# Mutating a nanobody against ribosomal protein mL53

The target was large ribosomal subunit protein mL53 from Aspidochirotida.

Target sequence: MAKRAFEQVSLQFVKQIRLQFCPWEKSAKETRSFFSIIATNKVRETNPNCKFKTEVKHDGSTPQVLIEFDDGKKLLFKSEHLMCKEMVQKFTAIQQQKVAGAVNGGP

Starting nanobody, numbered sequentially along the chain: EVQLVESGGGLVEAGGSLRLSCVASGLTLRSTENAWFRQVPGQEREFVSHISAGPGKTYYADSVKGRFTISRDNAKNAMYLQMNELKPDDTAVYYCAAVRIGYDSSGPLKLNYFWGQGTQVTVSS

Folding the sequences together gives this model.
Amino acid sequence: MAKRAFEQVSLQFVKQIRLQFCPWEKSAKETRSFFSIIATNKVRETNPNCKFKTEVKHDGSTPQVLIEFDDGKKLLFKSEHLMCKEMVQKFTAIQQQKVAGAVNGGP
Amino acid sequence: EVQLVESGGGLVEAGGSLRLSCVASGLTLRSTENAWFRQVPGQEREFVSHISAGPGKTYYADSVKGRFTISRDNAKNAMYLQMNELKPDDTAVYYCAAVRIGYDSSGPLKLNYFWGQGTQVTVSS
Repeated sequence: MAKRAFEQVSLQFVKQIRLQFCPWEKSAKETRSFFSIIATNKVRETNPNCKFKTEVKHDGSTPQVLIEFDDGKKLLFKSEHLMCKEMVQKFTAIQQQKVAGAVNGGP
Repeated sequence: EVQLVESGGGLVEAGGSLRLSCVASGLTLRSTENAWFRQVPGQEREFVSHISAGPGKTYYADSVKGRFTISRDNAKNAMYLQMNELKPDDTAVYYCAAVRIGYDSSGPLKLNYFWGQGTQVTVSS
């Protein structure tokens, strides 16, 4: 089940994905895992124009992934409360809504 | 093979100064996140200071801020910790550390951690 969900990840309509994490803090593990899934070559090929940025922190700040869509809307994950699987599911649902809107959103 | 080798530890009186050095081989320090940690026996390693890859932003634990300065010499592939106004509470084994954060063409984020052997700092009152 989880493996097929990863195979469905698409970055269509995604402008930028930014990861903030502290490499010396263990709490960033789920956030790093989510970022790694969406940064695979297979997923990147769904939108080569999507930019990936990483900011390394050491101040103990909560790990974060900020996703900006082409329409300017943003999705923020604070992963200390979320599992990687939950982040994938939420991202995919929002991305699919934008796909549906583009197909059905004619005049 | 990656090696990080600390030096410069020793015995010093309270209020004194020491400069720790960490020389790297098999790894380019300016391309990694670099840090100093310290450890008292029976306790977990404590973060002391961080110097980031590239431009070299610096960060310090509150307990050492204003007294310690981290720096990097790219030509020597070395990192330093200048320790001033030393206190008995600074007594510990000091470790240099580096993490290489990789983004290969396959996409996954990789973290490779490297640690030195440690150098003893003893501050007498």

All structures and outcomes here came from computation, and none was measured experimentally.

## Step 1: Y59F

Binder Y59, in CDR2, lay against target H58. Removing its hydroxyl was predicted to be tolerated, and the starting design was kept. F59 still met H58, suggesting that the ring supplied this contact, although binder S106 lost a hydrogen bond to target N41.

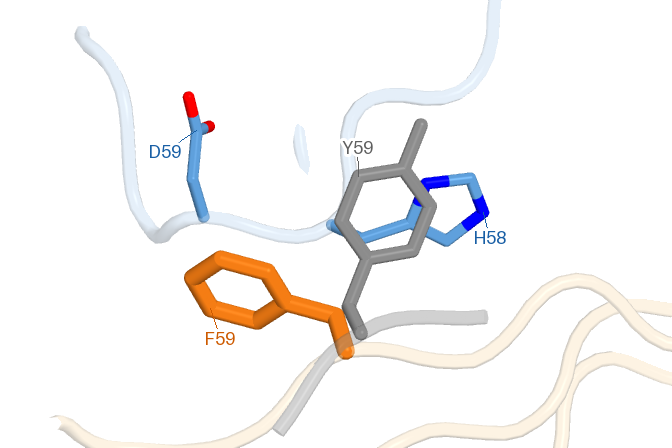
Y59F beside target H58 and D59, with the old side chain gray, the new one orange and target residues blue. Here and below, any dashes link polar atoms that lie close in one sampled model; a bond that most other predictions lack is treated as absent in the text.

## Step 2: G107Y

Binder G107, in CDR3, only grazed target A39, T40, N41 and R44. With tyrosine there, the design ranked about level and was not adopted. Y107 found no lasting partner. Binder P108 gained contact with target A39, while binder S105 and S106 each lost a hydrogen bond to target N41.

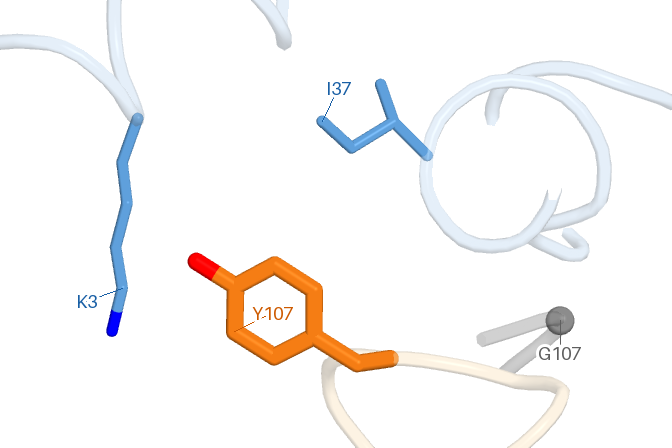
G107Y with target K3 and I37, the old binder superimposed on the new pose.

## Step 3: Y113W

In CDR3, binder Y113 rested against target P23 and W24 and hydrogen-bonded to the P23 backbone. Tryptophan scored below the starting design. The model could not place this variant reliably, so one can only infer that the larger ring, lacking a hydroxyl, fitted less well.

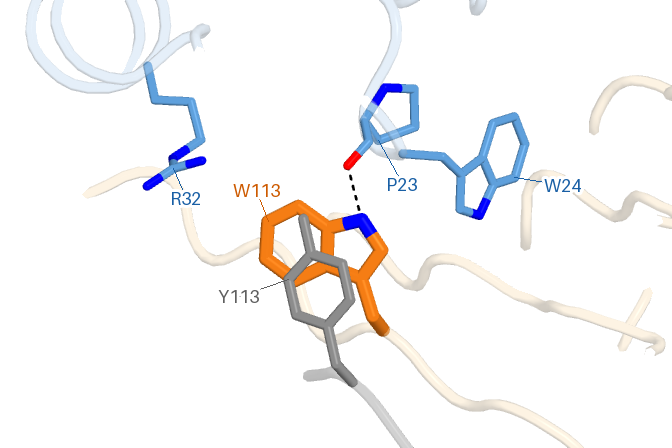
Y113W with target P23, W24 and R32.

## Step 4: L111M

Binder L111, also in CDR3, contacted target F21, P23 and R32. Methionine left the ranking essentially unchanged and was not kept. It reached the same residues, as might be expected of a similarly sized hydrophobic side chain, though binder S105 lost its hydrogen bond to target N41.

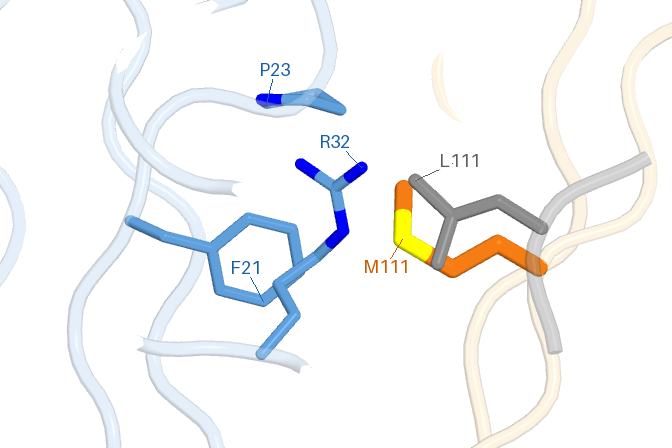
L111M with target F21, P23 and R32.

## Step 5: Y103F

The CDR3 residue Y103 formed a hydrogen bond with target T54. Phenylalanine was predicted to be advantageous, and this became the best design so far. F103 nestled against target F35, A39 and T54, while binder S106 lost a hydrogen bond to target N41. Nonpolar contact with this largely hydrophobic patch was probably worth more than the hydroxyl's bond.

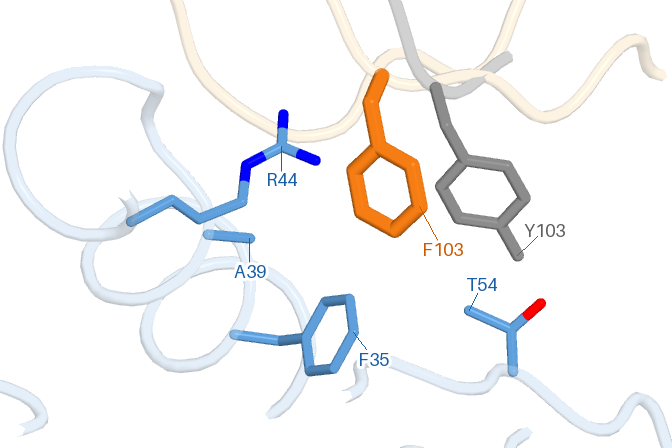
Y103F with target F35, A39, R44 and T54.

## Step 6: Y113L

Binder Y113 now hydrogen-bonded to target R32, in addition to its contacts with P23 and W24. Leucine ranked far lower than the best design so far, and its pose was uncertain. Taken with the tryptophan result, this suggested that the site needed tyrosine's combination of a flat ring and a polar tip.

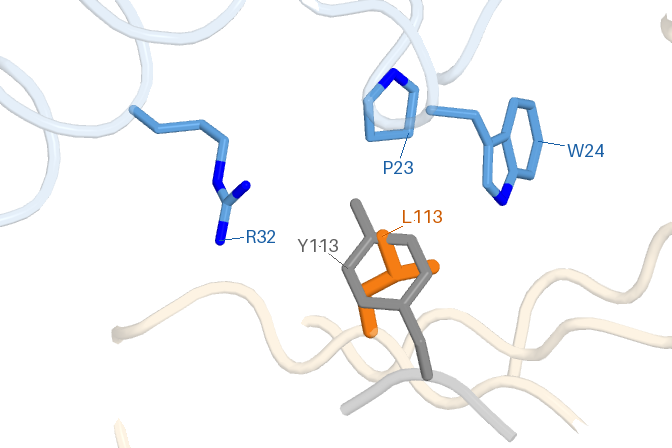
Y113L with target P23, W24 and R32.

## Step 7: P108N

Binder P108, in CDR3, leaned on target S36. The modelled interface improved with asparagine, which was carried forward alongside F103. N108 itself only brushed target S36 and T40, but binder S106 gained a backbone-to-backbone hydrogen bond with target N41. Removing proline's constraint may have let the loop settle more favorably.

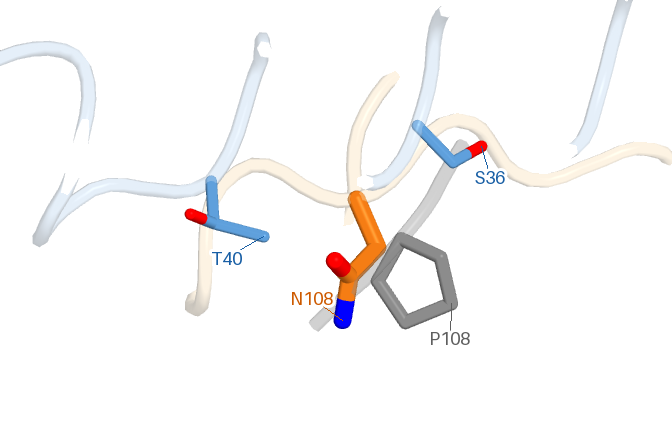
P108N with target S36 and T40.

## Step 8: E33I

Binder E33, in CDR1, sat against target P23 and V56. Isoleucine was predicted to be severely damaging. No dependable pose emerged, leaving the cause unclear. Nonpolar neighbors were evidently not enough to recommend a branched hydrophobic replacement.

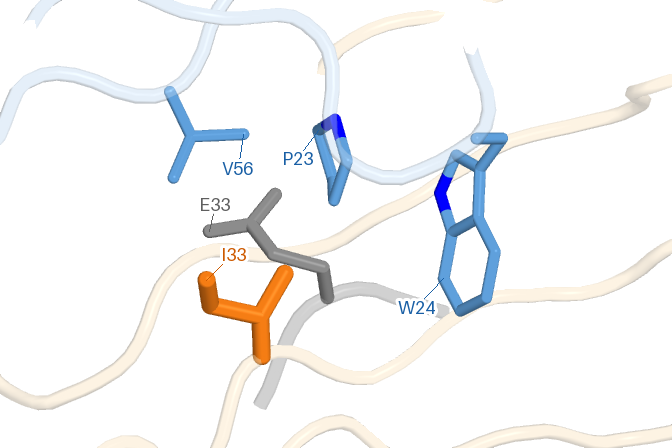
E33I with target P23, W24 and V56.

## Step 9: V99A

Binder V99, in CDR3, touched target P23 and W24. Alanine scored about the same, so valine stayed. A99 retained only the W24 contact, but binder E33 now reached that tryptophan and binder H50 hydrogen-bonded to it, perhaps compensating for the smaller side chain.

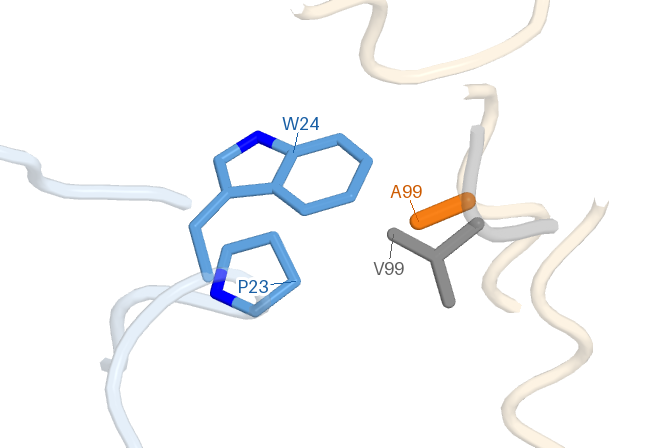
V99A with target P23 and W24.

## Step 10: L109F

In CDR3, binder L109 contacted target R32 and F35 and made a backbone hydrogen bond to S36. The modelled interaction got stronger with phenylalanine, which joined F103 and N108 in the best design so far.

F109 spread across target L19, F35, S36, A39 and T54, and its backbone bonded to that of A39. The larger ring probably filled this hydrophobic patch more completely. Elsewhere, binder E33 and H50 gained interactions with target W24, and binder E44 formed a salt bridge with target K26. These gains apparently helped offset the loss of binder F103's contact with target F35 and of the bonds from binder S105 and S106 to target N41.

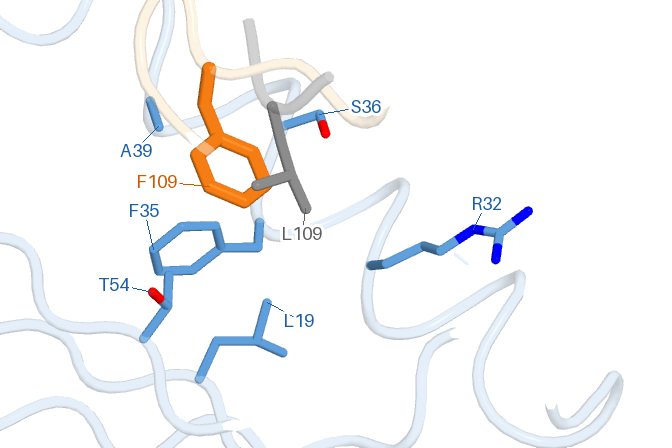
L109F with target L19, R32, F35, S36, A39 and T54.

## Step 11: E33S

Binder E33 by now lay against target P23, W24 and V56. With serine, the modelled interface deteriorated sharply. S33 scarcely reached those residues. Despite some new contacts elsewhere, the binder lost its salt bridge to target K26 and hydrogen bonds to target W24 and A39. Since isoleucine also fared badly, glutamate's length or charge may have helped seat the binder.

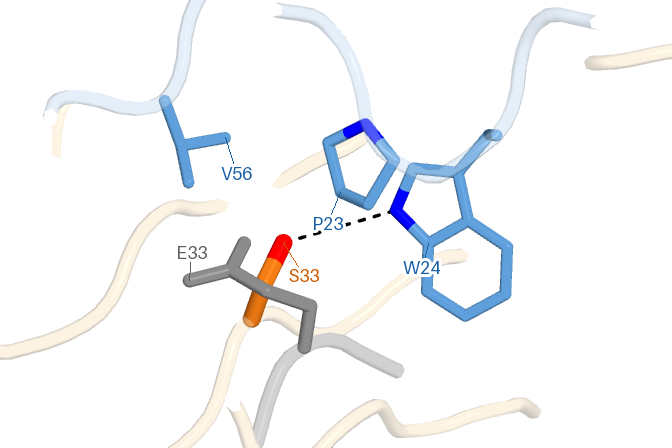
E33S with target P23, W24 and V56.

## Step 12: V99G

Binder V99 still contacted target P23 and W24. Glycine scored far below the best design so far and gave no trustworthy pose. Alanine had been tolerated in an earlier design, so the position seemed to need at least a small side chain, either to meet W24 or to restrain the backbone.

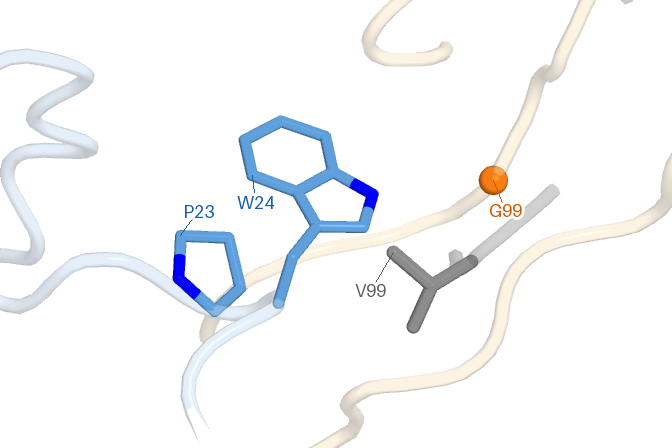
V99G with target P23 and W24.

## Step 13: L111N

Binder L111 was now resting against target F21 and R32. The asparagine variant ranked lower. N111 hydrogen-bonded to R32 but lost F21, while binder F47 gained contact with target W24. Given methionine's neutral result, nonpolar coverage of F21 probably mattered more than the new polar bond.

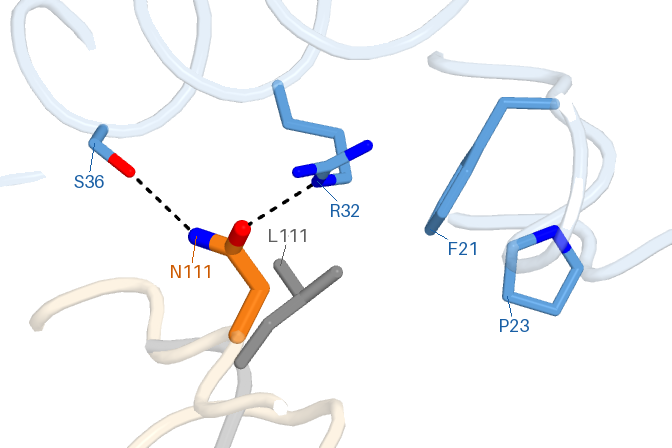
L111N with target F21, P23, R32 and S36.

## Step 14: Y59F

Binder Y59 remained against target H58 when this mutation was repeated in the design carrying F103, N108 and F109. This time it was predicted to be damaging. F59 kept H58 and binder W115 gained target W24, but binder E33 lost target P23 and W24, and the salt bridge to target K26 disappeared. The local contact did not explain the difference from step 1; the effect apparently depended on the rest of the design.

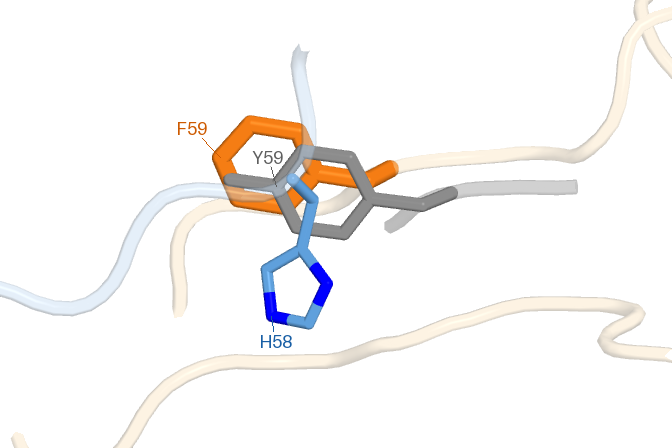
Y59F with target H58.

## Step 15: F103E

Binder F103 had shifted to lie against target A39, R44 and F52. Glutamate made the modelled interaction weaker. E103 formed a salt bridge with R44 but gave up the ring's packing. Binder F109 also lost target L19, S36 and T54, although binder I101 and L111 picked up target T54 and F35, respectively. The charge pair seemingly could not repay the disruption of the hydrophobic cluster.

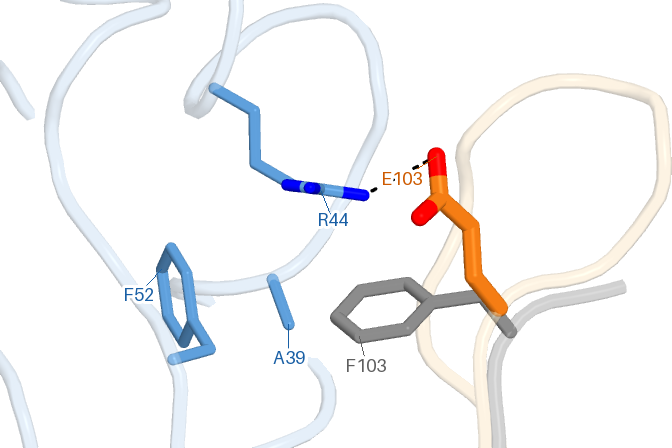
F103E with target A39, R44 and F52.

## Step 16: A35Y

Binder A35, in CDR1, sat against target W24. Tyrosine ranked much lower. Y35 touched W24 and H58 and hydrogen-bonded to the latter, and other new contacts appeared. However, binder E33 lost target P23 and W24, and the salt bridge to target K26 broke. The bulky ring probably displaced the binder from a snug fit that alanine had allowed.

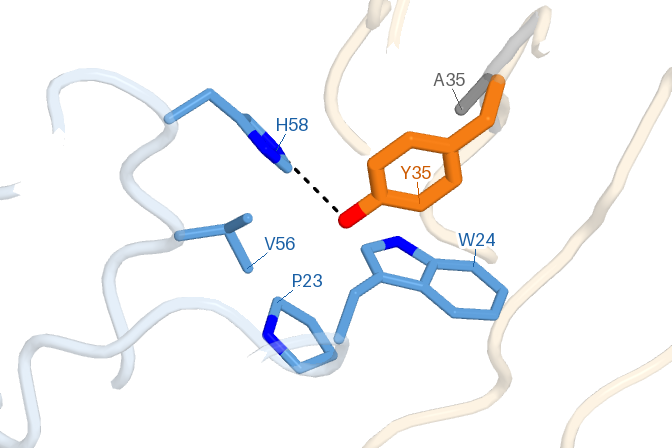
A35Y with target P23, W24, V56 and H58, the old binder superimposed on the new pose.

## Step 17: Y59K

The ring of binder Y59 lay alongside target H58. Lysine scored below the best design so far. K59 still reached H58, but binder F47 lost that residue, and binder H50 lost both its packing and its hydrogen bond with target W24. As with phenylalanine in step 14, the cost seemed to fall on other contacts.

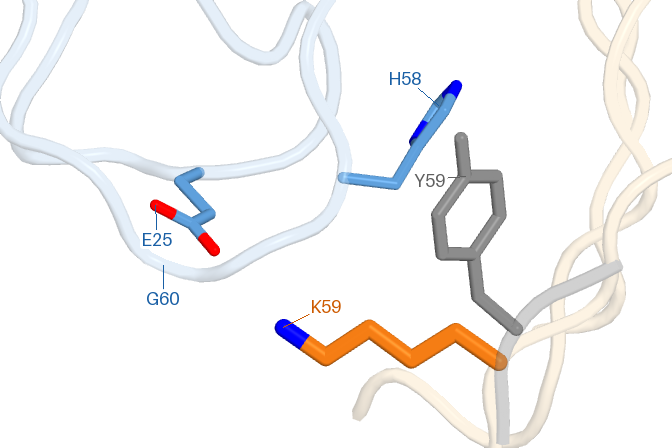
Y59K with target E25, H58 and G60.

## Step 18: G107P

Binder G107 now made a backbone hydrogen bond to target R44. The modelled interface deteriorated with proline. P107 kept that bond and added contact with target N41, but binder F109 lost its backbone bond to target A39. Since tyrosine had been tolerated in the starting design, proline's rigidity was a likelier cause than added size.

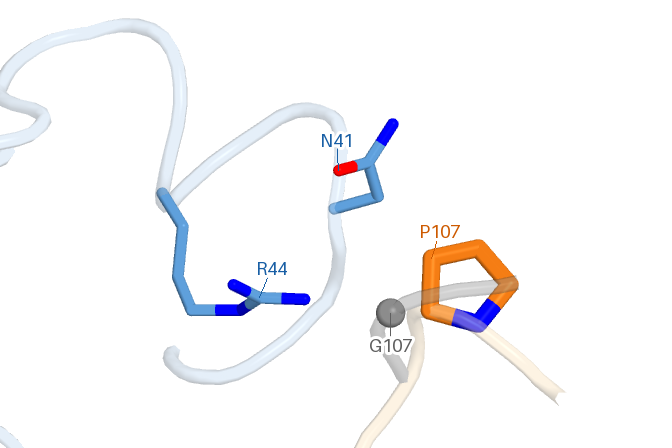
G107P with target N41 and R44.

## What the predictions favor

The best design overall combined Y103F, P108N and L109F, all in CDR3. It ranked far higher than the start, and its interface was predicted with confidence.

Final sequence: EVQLVESGGGLVEAGGSLRLSCVASGLTLRSTENAWFRQVPGQEREFVSHISAGPGKTYYADSVKGRFTISRDNAKNAMYLQMNELKPDDTAVYYCAAVRIGFDSSGNFKLNYFWGQGTQVTVSS

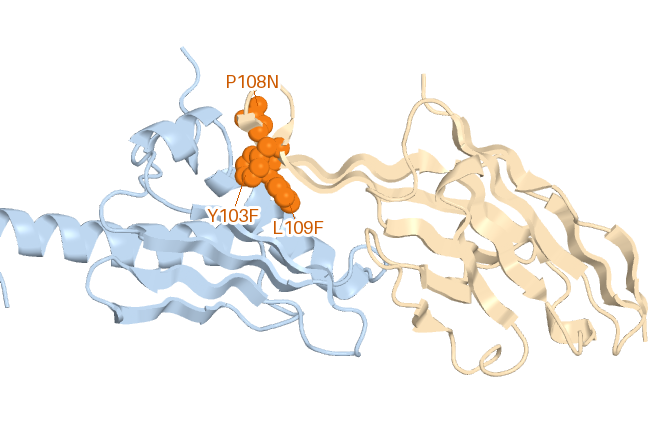
The whole final complex, with the target pale blue, the binder pale orange and side chains that differ from the start shown as orange spheres.

The predictions favor hydrophobic coverage of the target surface formed by L19, F21, F35, A39 and F52. Phenylalanines suit binder positions 103 and 109, and leucine or methionine suits 111. The intervening loop appears to benefit from freedom to form hydrogen bonds, with glycine at 107 bonding to target R44 and asparagine at 108 to the backbone of target N41.

Around target P23 and W24, the model prefers glutamate at binder position 33, alanine at 35, a small nonpolar residue at 99 and tyrosine at 113. Nearby, binder Y59 is best retained against target H58, along with the untested contacts from binder F47 and H50 and the salt bridge from binder E44 to target K26.

The predictions argue against bulk at binder position 35, glycine at 99, proline at 107 or 108, and replacing E33 or Y113. They also discourage trading nonpolar contact at 103 or 111 for a salt bridge or hydrogen bond.